# Mutating an antibody Fv against a TIR domain-containing protein

The target is a TIR domain-containing protein, possibly just one domain of it: MKQVFVSFHYTAKDKSVNGFGNYVGEFNPDDYLNDLRNFILDLEEKITKVFEDQTKIPCAIKVMFWR

The starting binder is an antibody Fv: VH: QVQLVQSGAEVKKPGASVKVSCKASGYSSNFYLMNWMRQAPGQGLEWMGWILYSAGYAKYADKFQGRVTFTLDTSISTAYMELSRLRSDDTAVYYCARQEFIFGVEKEYWGQGTLVTVSS VL: DVVMTQSPLSLPVTLGQPASISCRSSQSLLDKYGTNRLHWYLQKPGQSPQLLIYKASNRASGVPDRFSGSGSGTDFTLKISRVEAEDVGVYYCMQDFQLPDTFGQGTKLEIK

Structure prediction before any mutation:
Amino acid sequence: MKQVFVSFHYTAKDKSVNGFGNYVGEFNPDDYLNDLRNFILDLEEKITKVFEDQTKIPCAIKVMFWR
Amino acid sequence: QVQLVQSGAEVKKPGASVKVSCKASGYSSNFYLMNWMRQAPGQGLEWMGWILYSAGYAKYADKFQGRVTFTLDTSISTAYMELSRLRSDDTAVYYCARQEFIFGVEKEYWGQGTLVTVSS
Amino acid sequence: DVVMTQSPLSLPVTLGQPASISCRSSQSLLDKYGTNRLHWYLQKPGQSPQLLIYKASNRASGVPDRFSGSGSGTDFTLKISRVEAEDVGVYYCMQDFQLPDTFGQGTKLEIK
Repeated sequence: MKQVFVSFHYTAKDKSVNGFGNYVGEFNPDDYLNDLRNFILDLEEKITKVFEDQTKIPCAIKVMFWR
Repeated sequence: QVQLVQSGAEVKKPGASVKVSCKASGYSSNFYLMNWMRQAPGQGLEWMGWILYSAGYAKYADKFQGRVTFTLDTSISTAYMELSRLRSDDTAVYYCARQEFIFGVEKEYWGQGTLVTVSS
Repeated sequence: DVVMTQSPLSLPVTLGQPASISCRSSQSLLDKYGTNRLHWYLQKPGQSPQLLIYKASNRASGVPDRFSGSGSGTDFTLKISRVEAEDVGVYYCMQDFQLPDTFGQGTKLEIK
């Protein structure tokens, strides 16, 4: 497991709020080394779930940078 | 590791306002909710609302809507809760608490609490 | 609002014995992802609350394994397998499934 830094933009589906966030998580290197596109889509889905779970606001997430 | 330090105890008269600060120290994600709770003497916990740190967007429990305002000063890593038109039943210990948006084992940090006493 | 009902409200326990606290919600806390949005907190005397169990059954960081949570939907249980002196305090269940977040009334655990 390796730490990964992620920067993303979020936009509420009802346009009530938008902004930028960052996140540090732990991931198996094989996840992003084997299929980067799927890794990014999975990140967006996971961040969307956490944001919606915490805020109760449906949103769209776009990853802008990661390492 | 994050530490939350709140402002000191306050004594207020009915009809006044109070503003409690909650200063964060330590490095962490800039993406979290700062929650505010209160606890009347001898009573349980009551959620007042949260503010989304990155955007300054807030949600308030209906019971406090119109009387409470959450604000941020991100330059000094400080969140504020202001409660207006105080009544004697607003006497409580007020807490700030934050939950990091983390995949895995969740971490939650609480301030030490701020006693606000409202008496005539 | 979701009403959270705890029992018992007072729980005297002998050191080293097990303890169990029940929490019931007025509606299901199971979200669309299969997650129970029910959490347990301990407030030790003179301290701020601290997270013990999140999402019904997961121990928070630094919480001893003698604490466990179970249940789903509307009925949840916190168990302490062997009560220690440091476990004294008030236990709260809390839901964040639906705004406003709401807490149970609290269960005061005491050593008898």

Binder residues carry the prefix H: for the heavy chain or L: for the light chain, while target residues have none. Numbering runs sequentially along each chain and follows no antibody scheme.

The site includes a helix with both nonpolar residues (I47, V50, F51) and polar ones (K46, K49, D53, Q54, T55), followed by K56 and I57 in a loop. Beside it lie strand residues F8, Y10, N18 and F20 to Y23, and loop residues S16 and V17. Every structure and binding effect described here is computed, not measured.

## H:F101M

Q: H:F101, in CDR-H3, rests against V50 and Q54 on the helix. Does the binder bind the target better with methionine there?

A: Yes, it is predicted to bind better, and this variant becomes the baseline, the design on which later mutations are made. H:M101 keeps both contacts and adds F51, although H:F103 loses a backbone hydrogen bond to Y23 and L:L99 eases off K56. A flexible side chain may reach nonpolar surface that a rigid ring cannot.

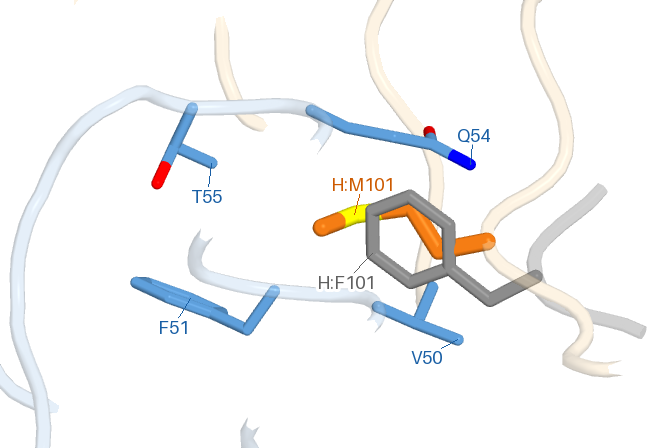
H:F101M beside V50, F51 and Q54, with the old side chain gray, the new one orange and target residues blue. Here and below, any dashes link polar atoms that lie close in one sampled model; a bond that most other predictions lack is treated as absent in the text.

## H:L52V + H:Y57V + L:R37Y

Q: In CDR-H2, H:L52 touches Y10 and F51, and H:Y57 covers S16, V17 and I57. L:R37, in CDR-L1, forms a salt bridge with D53 and bonds to its backbone. Does a variant with two valines and a tyrosine in their places hold on more tightly?

A: Seemingly not; its predicted grip loosens sharply, and the baseline stays. No reliable pose emerges. Shortening two contact residues and removing a charge partner could each contribute.

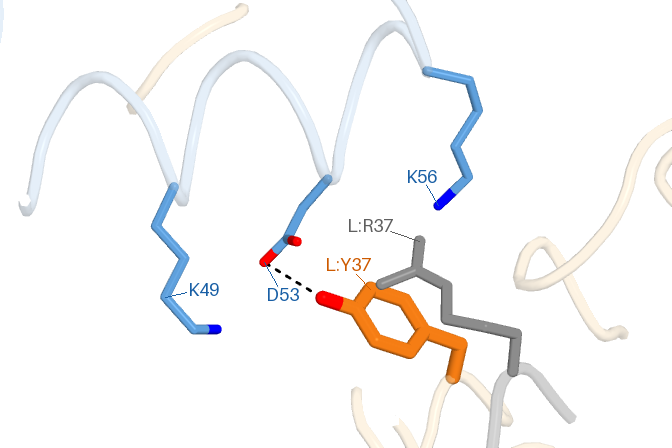
L:R37Y with K49, D53 and K56.

## H:Q99T + H:F103Y + L:L99D

Q: In CDR-H3, H:Q99 lies against Q54 and H:F103 against K46 and V50, while L:L99 in CDR-L3 grazes K56. Would you expect threonine, tyrosine and aspartate, respectively, to loosen the hold?

A: No, the modelled hold is about the same, and the mutations are not kept. L:D99 and L:D101 both form salt bridges with K56, and H:Y103 adds Y23, but H:T99 hardly reaches Q54. Gains and losses may cancel, or the new charge pairs may barely repay the cost of shedding water.

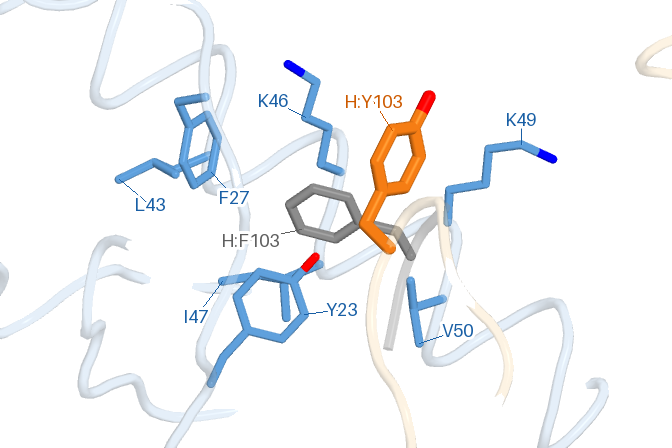
H:F103Y among target residues including Y23, K46 and V50.

## H:F31N + H:I102Y + L:D96Q

Q: H:F31, in CDR-H1, nestles among F8, Y10 and F51. H:I102 in CDR-H3 touches Y23, and L:D96 in CDR-L3 has a backbone hydrogen bond to K56. How would asparagine, tyrosine and glutamine at these positions change engagement?

A: They greatly weaken predicted engagement and are dropped. The binder cannot be placed with confidence. Taking a ring out of an aromatic cluster is a plausible cause, though that mutation is not tested alone.

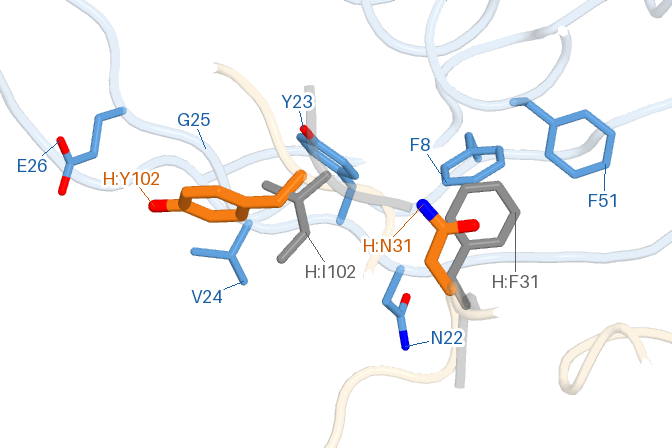
H:F31N + H:I102Y with target residues including F8, Y23 and F51.

## H:L52V

Q: H:L52 sits against Y10 and F51. Does valine here, with no other mutation, give the target a stronger partner than the baseline?

A: No, a far weaker one is predicted, with no dependable pose, so leucine stays. Valine is shorter and branches nearer the backbone, so it probably cannot fill the space by the two rings. This mutation could alone explain the earlier variant containing it, which does not show that the other two were harmless.

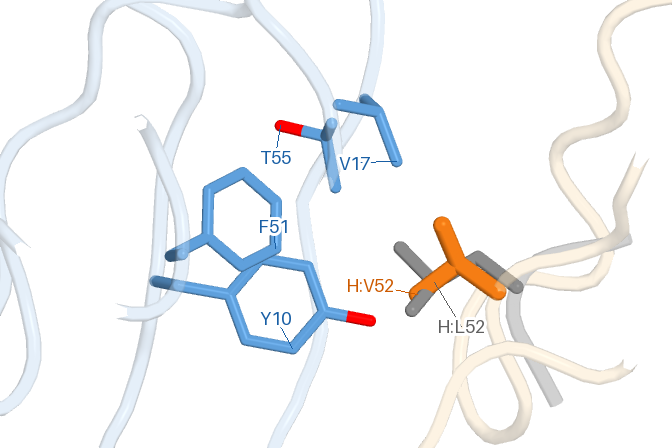
H:L52V with Y10, V17, F51 and T55.

## H:A55S

Q: H:A55, in CDR-H2, only brushes Y10, V17 and N18. Would serine hurt how the binder sticks?

A: No, it is actually predicted to help, and H:A55S joins the baseline. Serine makes the same faint contacts. Elsewhere, H:N30 gains a hydrogen bond to the F20 backbone and L:Y33 leaves K49. The local contacts do not explain the gain; a small shift in seating might.

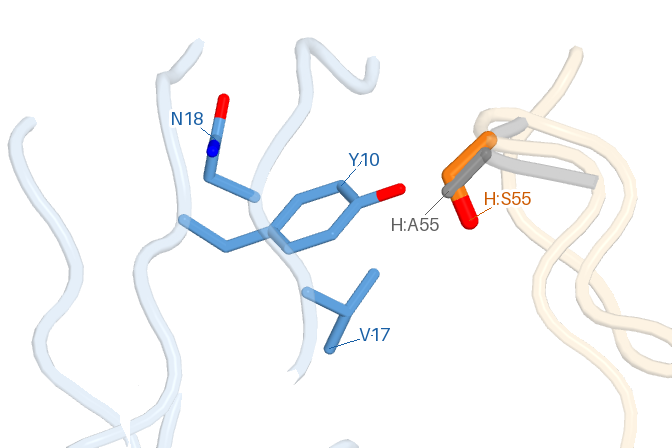
H:A55S with Y10, V17 and N18.

## L:D101Y

Q: L:D101, in CDR-L3, has no lasting contact with the target. Does the binder bind better with tyrosine there?

A: No, predicted binding is about the same, so aspartate stays. The tyrosine hydrogen-bonds to the Q54 backbone while L:R37 loses its packing against D53, perhaps an even trade.

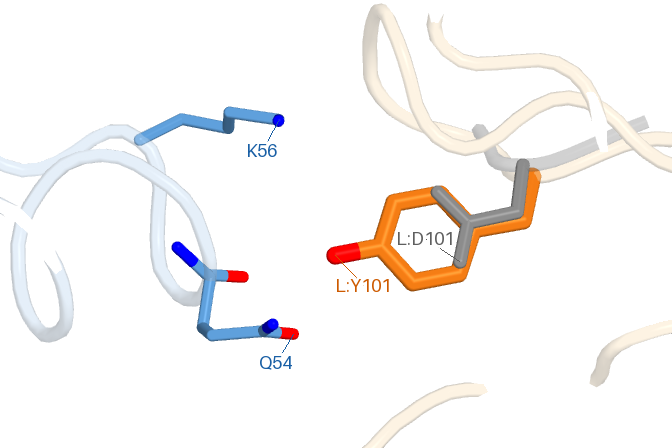
L:D101Y with Q54 and K56.

## H:S55F

Q: H:S55 lies just within reach of Y10, V17 and N18. Does the phenylalanine variant hold on to the target more tightly?

A: Seemingly not; its computed grip is much looser, and serine is retained. With no trustworthy pose to inspect, a reasonable guess is that the ring is too bulky for the space beside the strands.

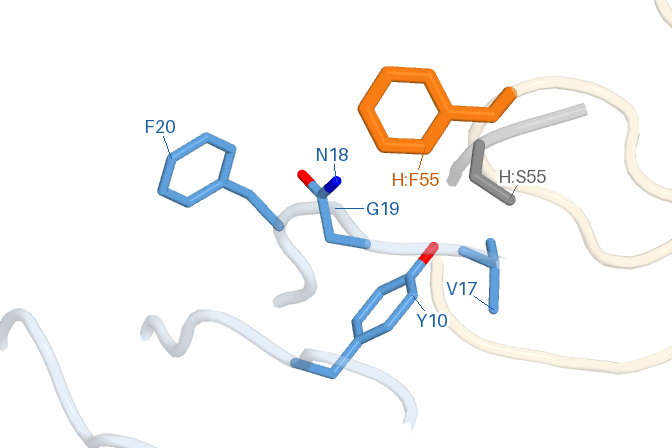
H:S55F with Y10 and V17 to F20.

## H:L33Y + H:K59L + L:D96Y

Q: H:L33 in CDR-H1 leans on Q54, H:K59 in CDR-H2 has no steady partner, and L:D96 makes its backbone bond to K56. Would you expect tyrosine, leucine and tyrosine, respectively, to loosen the hold?

A: Yes, the predicted hold loosens greatly, and the baseline stands. No clear pose is found. Either new ring might crowd the end of the helix, but the three effects cannot be separated.

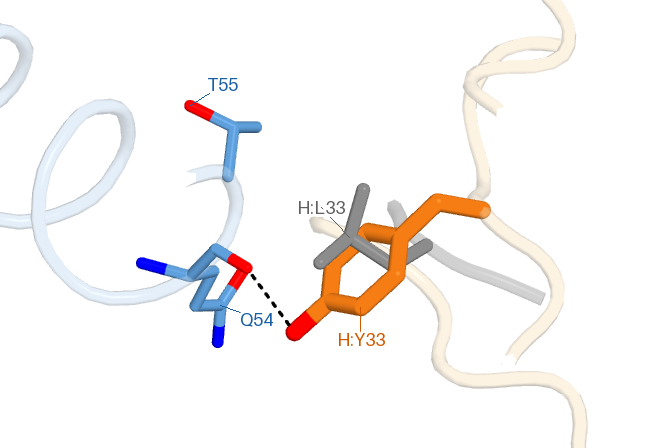
H:L33Y with Q54 and T55.

## H:N30Q + H:Q99H + H:E100Y

Q: H:N30, in CDR-H1, touches G21 and hydrogen-bonds to the backbone of F20 and N22. H:Q99 contacts Q54, which H:E100 only skims. How would glutamine, histidine and tyrosine here change engagement?

A: They weaken modelled engagement and are set aside. H:Q30 touches G21 and N22 and bonds to N22 through its own backbone, but the F20 bond is gone. H:H99 scarcely meets Q54, and H:Y100 finds no stable contact.

The binder gains contacts with Y23 and V24, while H:F31, H:M101 and H:F103 lose I47, F51 and V50, respectively. Poorer helix packing and the lost side-chain bonds may both matter.

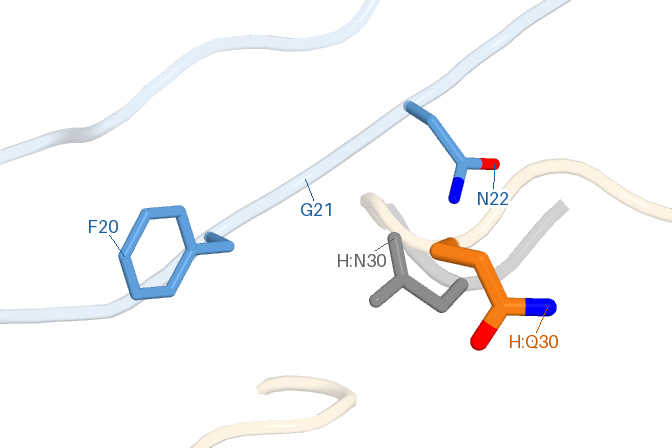
H:N30Q with F20, G21 and N22.

## H:I102A + H:F103P + L:R37K

Q: H:I102 touches Y23, H:F103 rests on K46 and V50, and L:R37 pairs with D53. Can you tell whether alanine, proline and lysine in their places give the target a stronger partner?

A: Yes, a stronger partner is predicted, and all three enter the baseline. H:A102 still touches Y23, H:P103 adds Y23 and I47, and L:K37 preserves the salt bridge and the bond to the D53 backbone. New backbone hydrogen bonds link H:N30 to N22 and H:S55 to Y10, although H:F31 loses Y10 and H:M101 loses V50.

A smaller, stiffer CDR-H3 tip may let the binder settle closer to the strands, but this variant alone cannot assign the credit.

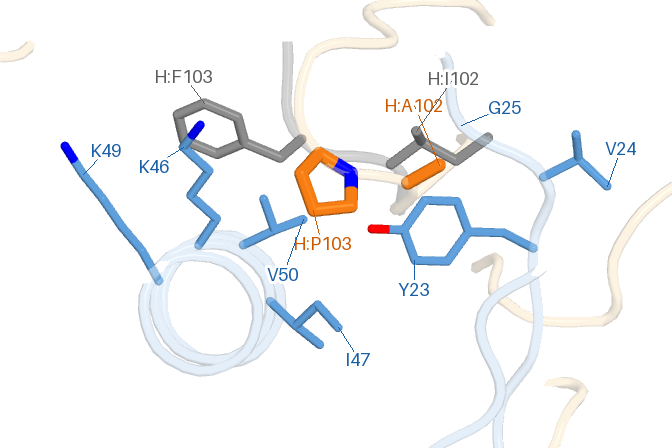
H:I102A + H:F103P with target residues including Y23, K46, I47 and V50.

## H:P103F

Q: H:P103 fits among Y23, K46, I47 and V50. Would restoring phenylalanine hurt how the binder sticks?

A: Yes, it is predicted to hurt, so proline stays. The ring touches Y23, F27 and K46 but misses I47 and V50, and the newly gained backbone bonds at H:N30 and H:S55 disappear. Proline itself therefore matters in this background, probably by influencing how the neighbouring loops sit as well as through its own contacts.

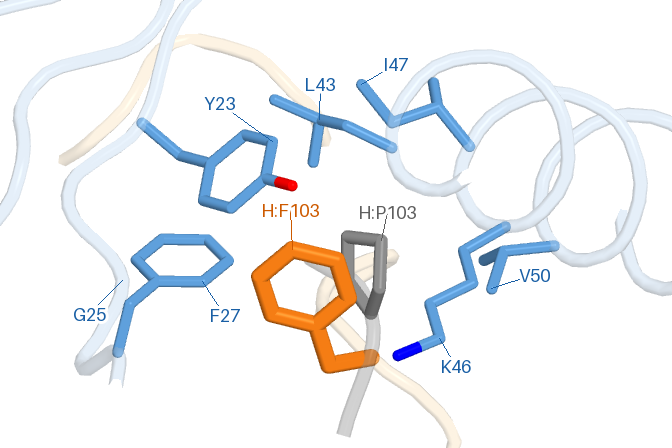
H:P103F with target residues including Y23, F27, K46, I47 and V50.

## H:Y57V + H:A102V + H:P103D

Q: H:Y57 spans S16, V17 and I57, H:A102 meets Y23, and H:P103 lies between Y23 and the helix. Does the binder bind better with two valines and an aspartate instead?

A: No, predicted binding is far worse, the pose is uncertain, and nothing is kept. A charge beside I47 and V50 could be costly, as could losing the broad face of the tyrosine.

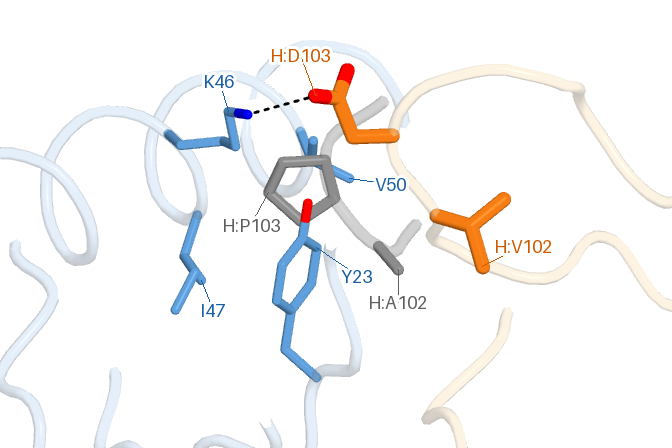
H:A102V + H:P103D with Y23, K46, I47 and V50.

## H:S55W

Q: H:S55 now sits against Y10, hydrogen-bonding to it through both side chain and backbone. Does the tryptophan variant hold on more tightly?

A: Seemingly not; its modelled grip is far looser, and serine remains. Tryptophan contacts N18 and G19 and bonds to the N18 backbone, but gives up Y10. H:N30 also loses its F20 bond and its own backbone bonds to N22. As suspected for phenylalanine, bulk here seems to push the binder off the strands.

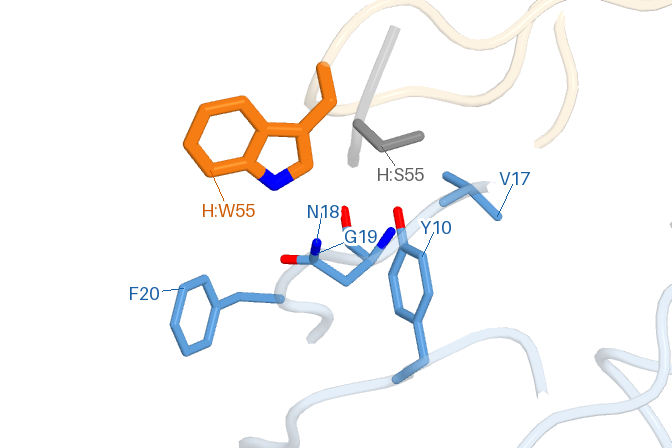
H:S55W with Y10 and V17 to F20.

## L:D101Y

Q: L:D101 still lacks a steady target contact. Would you expect tyrosine to loosen the hold of the current baseline?

A: No, the predicted hold is essentially unchanged, and the mutation is again left out. The bond to the Q54 backbone returns, this time with no loss elsewhere, which suggests that it is simply worth little.

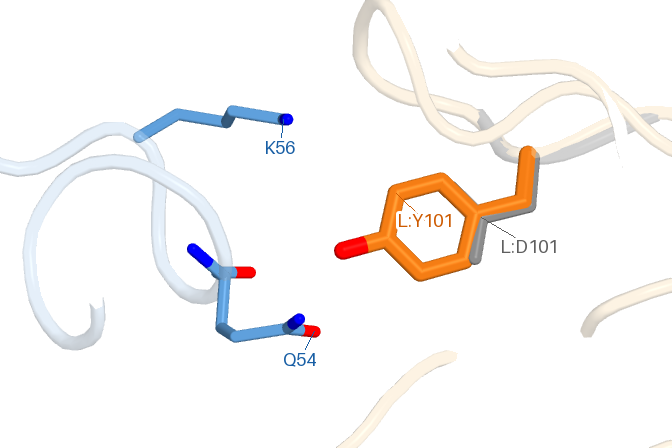
L:D101Y beside Q54 and K56.

## H:S29L + H:W50L + H:S55F

Q: H:S29 in CDR-H1 touches Y23, H:W50 in CDR-H2 lies against T55, and H:S55 bonds to Y10. How would two leucines and a phenylalanine, respectively, change engagement?

A: They weaken computed engagement severely, leaving no credible pose, and the baseline is retained. H:S55F was very damaging alone and may suffice here, so little can be inferred about the leucines.

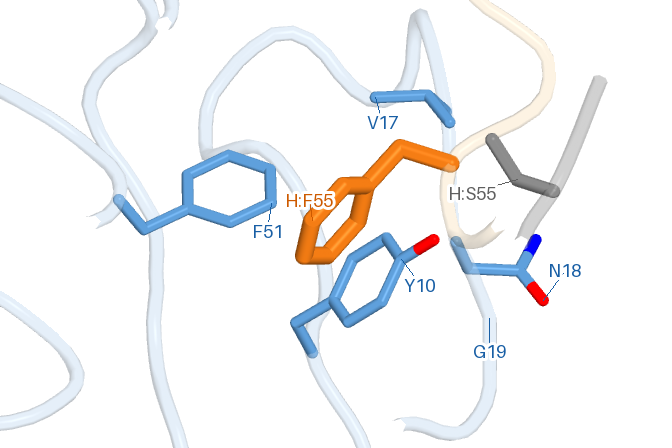
H:S55F, with the variant laid onto the earlier design's pose, near Y10, V17, N18, G19 and F51.

## L:D31E

Q: L:D31, in CDR-L1, sits near D53, another negative charge. Does glutamate give the target a stronger partner than the baseline?

A: No, an equivalent one is predicted, and aspartate stays. L:E31 avoids the close approach to D53 but makes no steady contact. The repulsion was probably mild, perhaps screened by water.

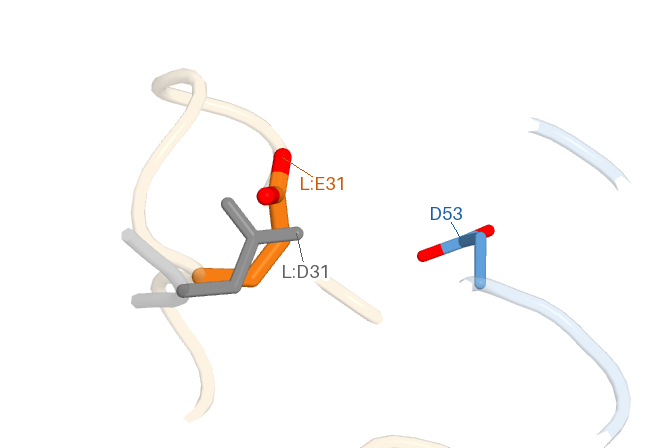
L:D31E with D53.

## The best design

The best design carries H:A55S + H:F101M + H:I102A + H:F103P + L:R37K and is predicted to bind far better than the start, with a confidently modelled interface.

Its sequence is: VH: QVQLVQSGAEVKKPGASVKVSCKASGYSSNFYLMNWMRQAPGQGLEWMGWILYSSGYAKYADKFQGRVTFTLDTSISTAYMELSRLRSDDTAVYYCARQEMAPGVEKEYWGQGTLVTVSS VL: DVVMTQSPLSLPVTLGQPASISCRSSQSLLDKYGTNKLHWYLQKPGQSPQLLIYKASNRASGVPDRFSGSGSGTDFTLKISRVEAEDVGVYYCMQDFQLPDTFGQGTKLEIK

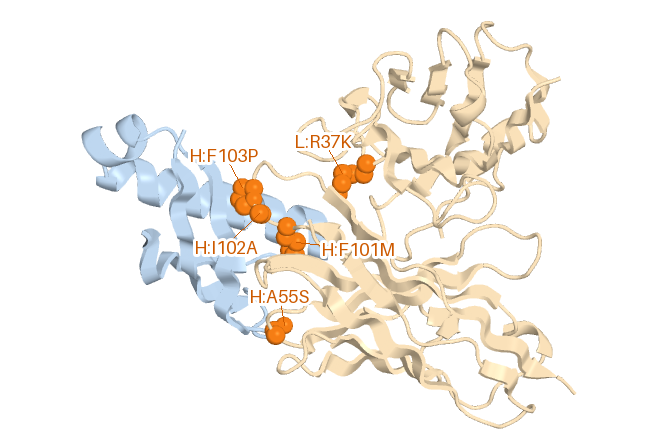
The whole final complex, with the target pale blue, the binder pale orange and side chains that differ from the start as orange spheres.

## What this target wants from a binder

The predictions favor a closely fitted nonpolar core. H:F31, H:L52 and H:M101 surround F51, and single mutations support leucine over valine at H:52 and methionine over phenylalanine at H:101. Between Y23 and the helix, they favor compact proline at H:103, modelled with alanine beside it.

Along the strands they favor small polar side chains, with H:S54 and H:S55 bonding to Y10 and H:N30 to the backbone of F20 and N22. Around the core, the best design keeps H:L33 and H:Q99 on Q54, aromatic H:W50 on T55, H:Y57 on the loops and a positive charge at L:37 facing D53. Of these positions, only H:55 is tested alone.

The clearest things to avoid are a large ring at H:55 and shortening H:L52 to valine. Polar replacements for H:F31 or a charge at H:103 also look risky, though that evidence comes from combined mutations. Extra light-chain bonds to Q54 or K56 bring no evident predicted gain, so preserve the fit of the heavy-chain loops before adding contacts at the edge.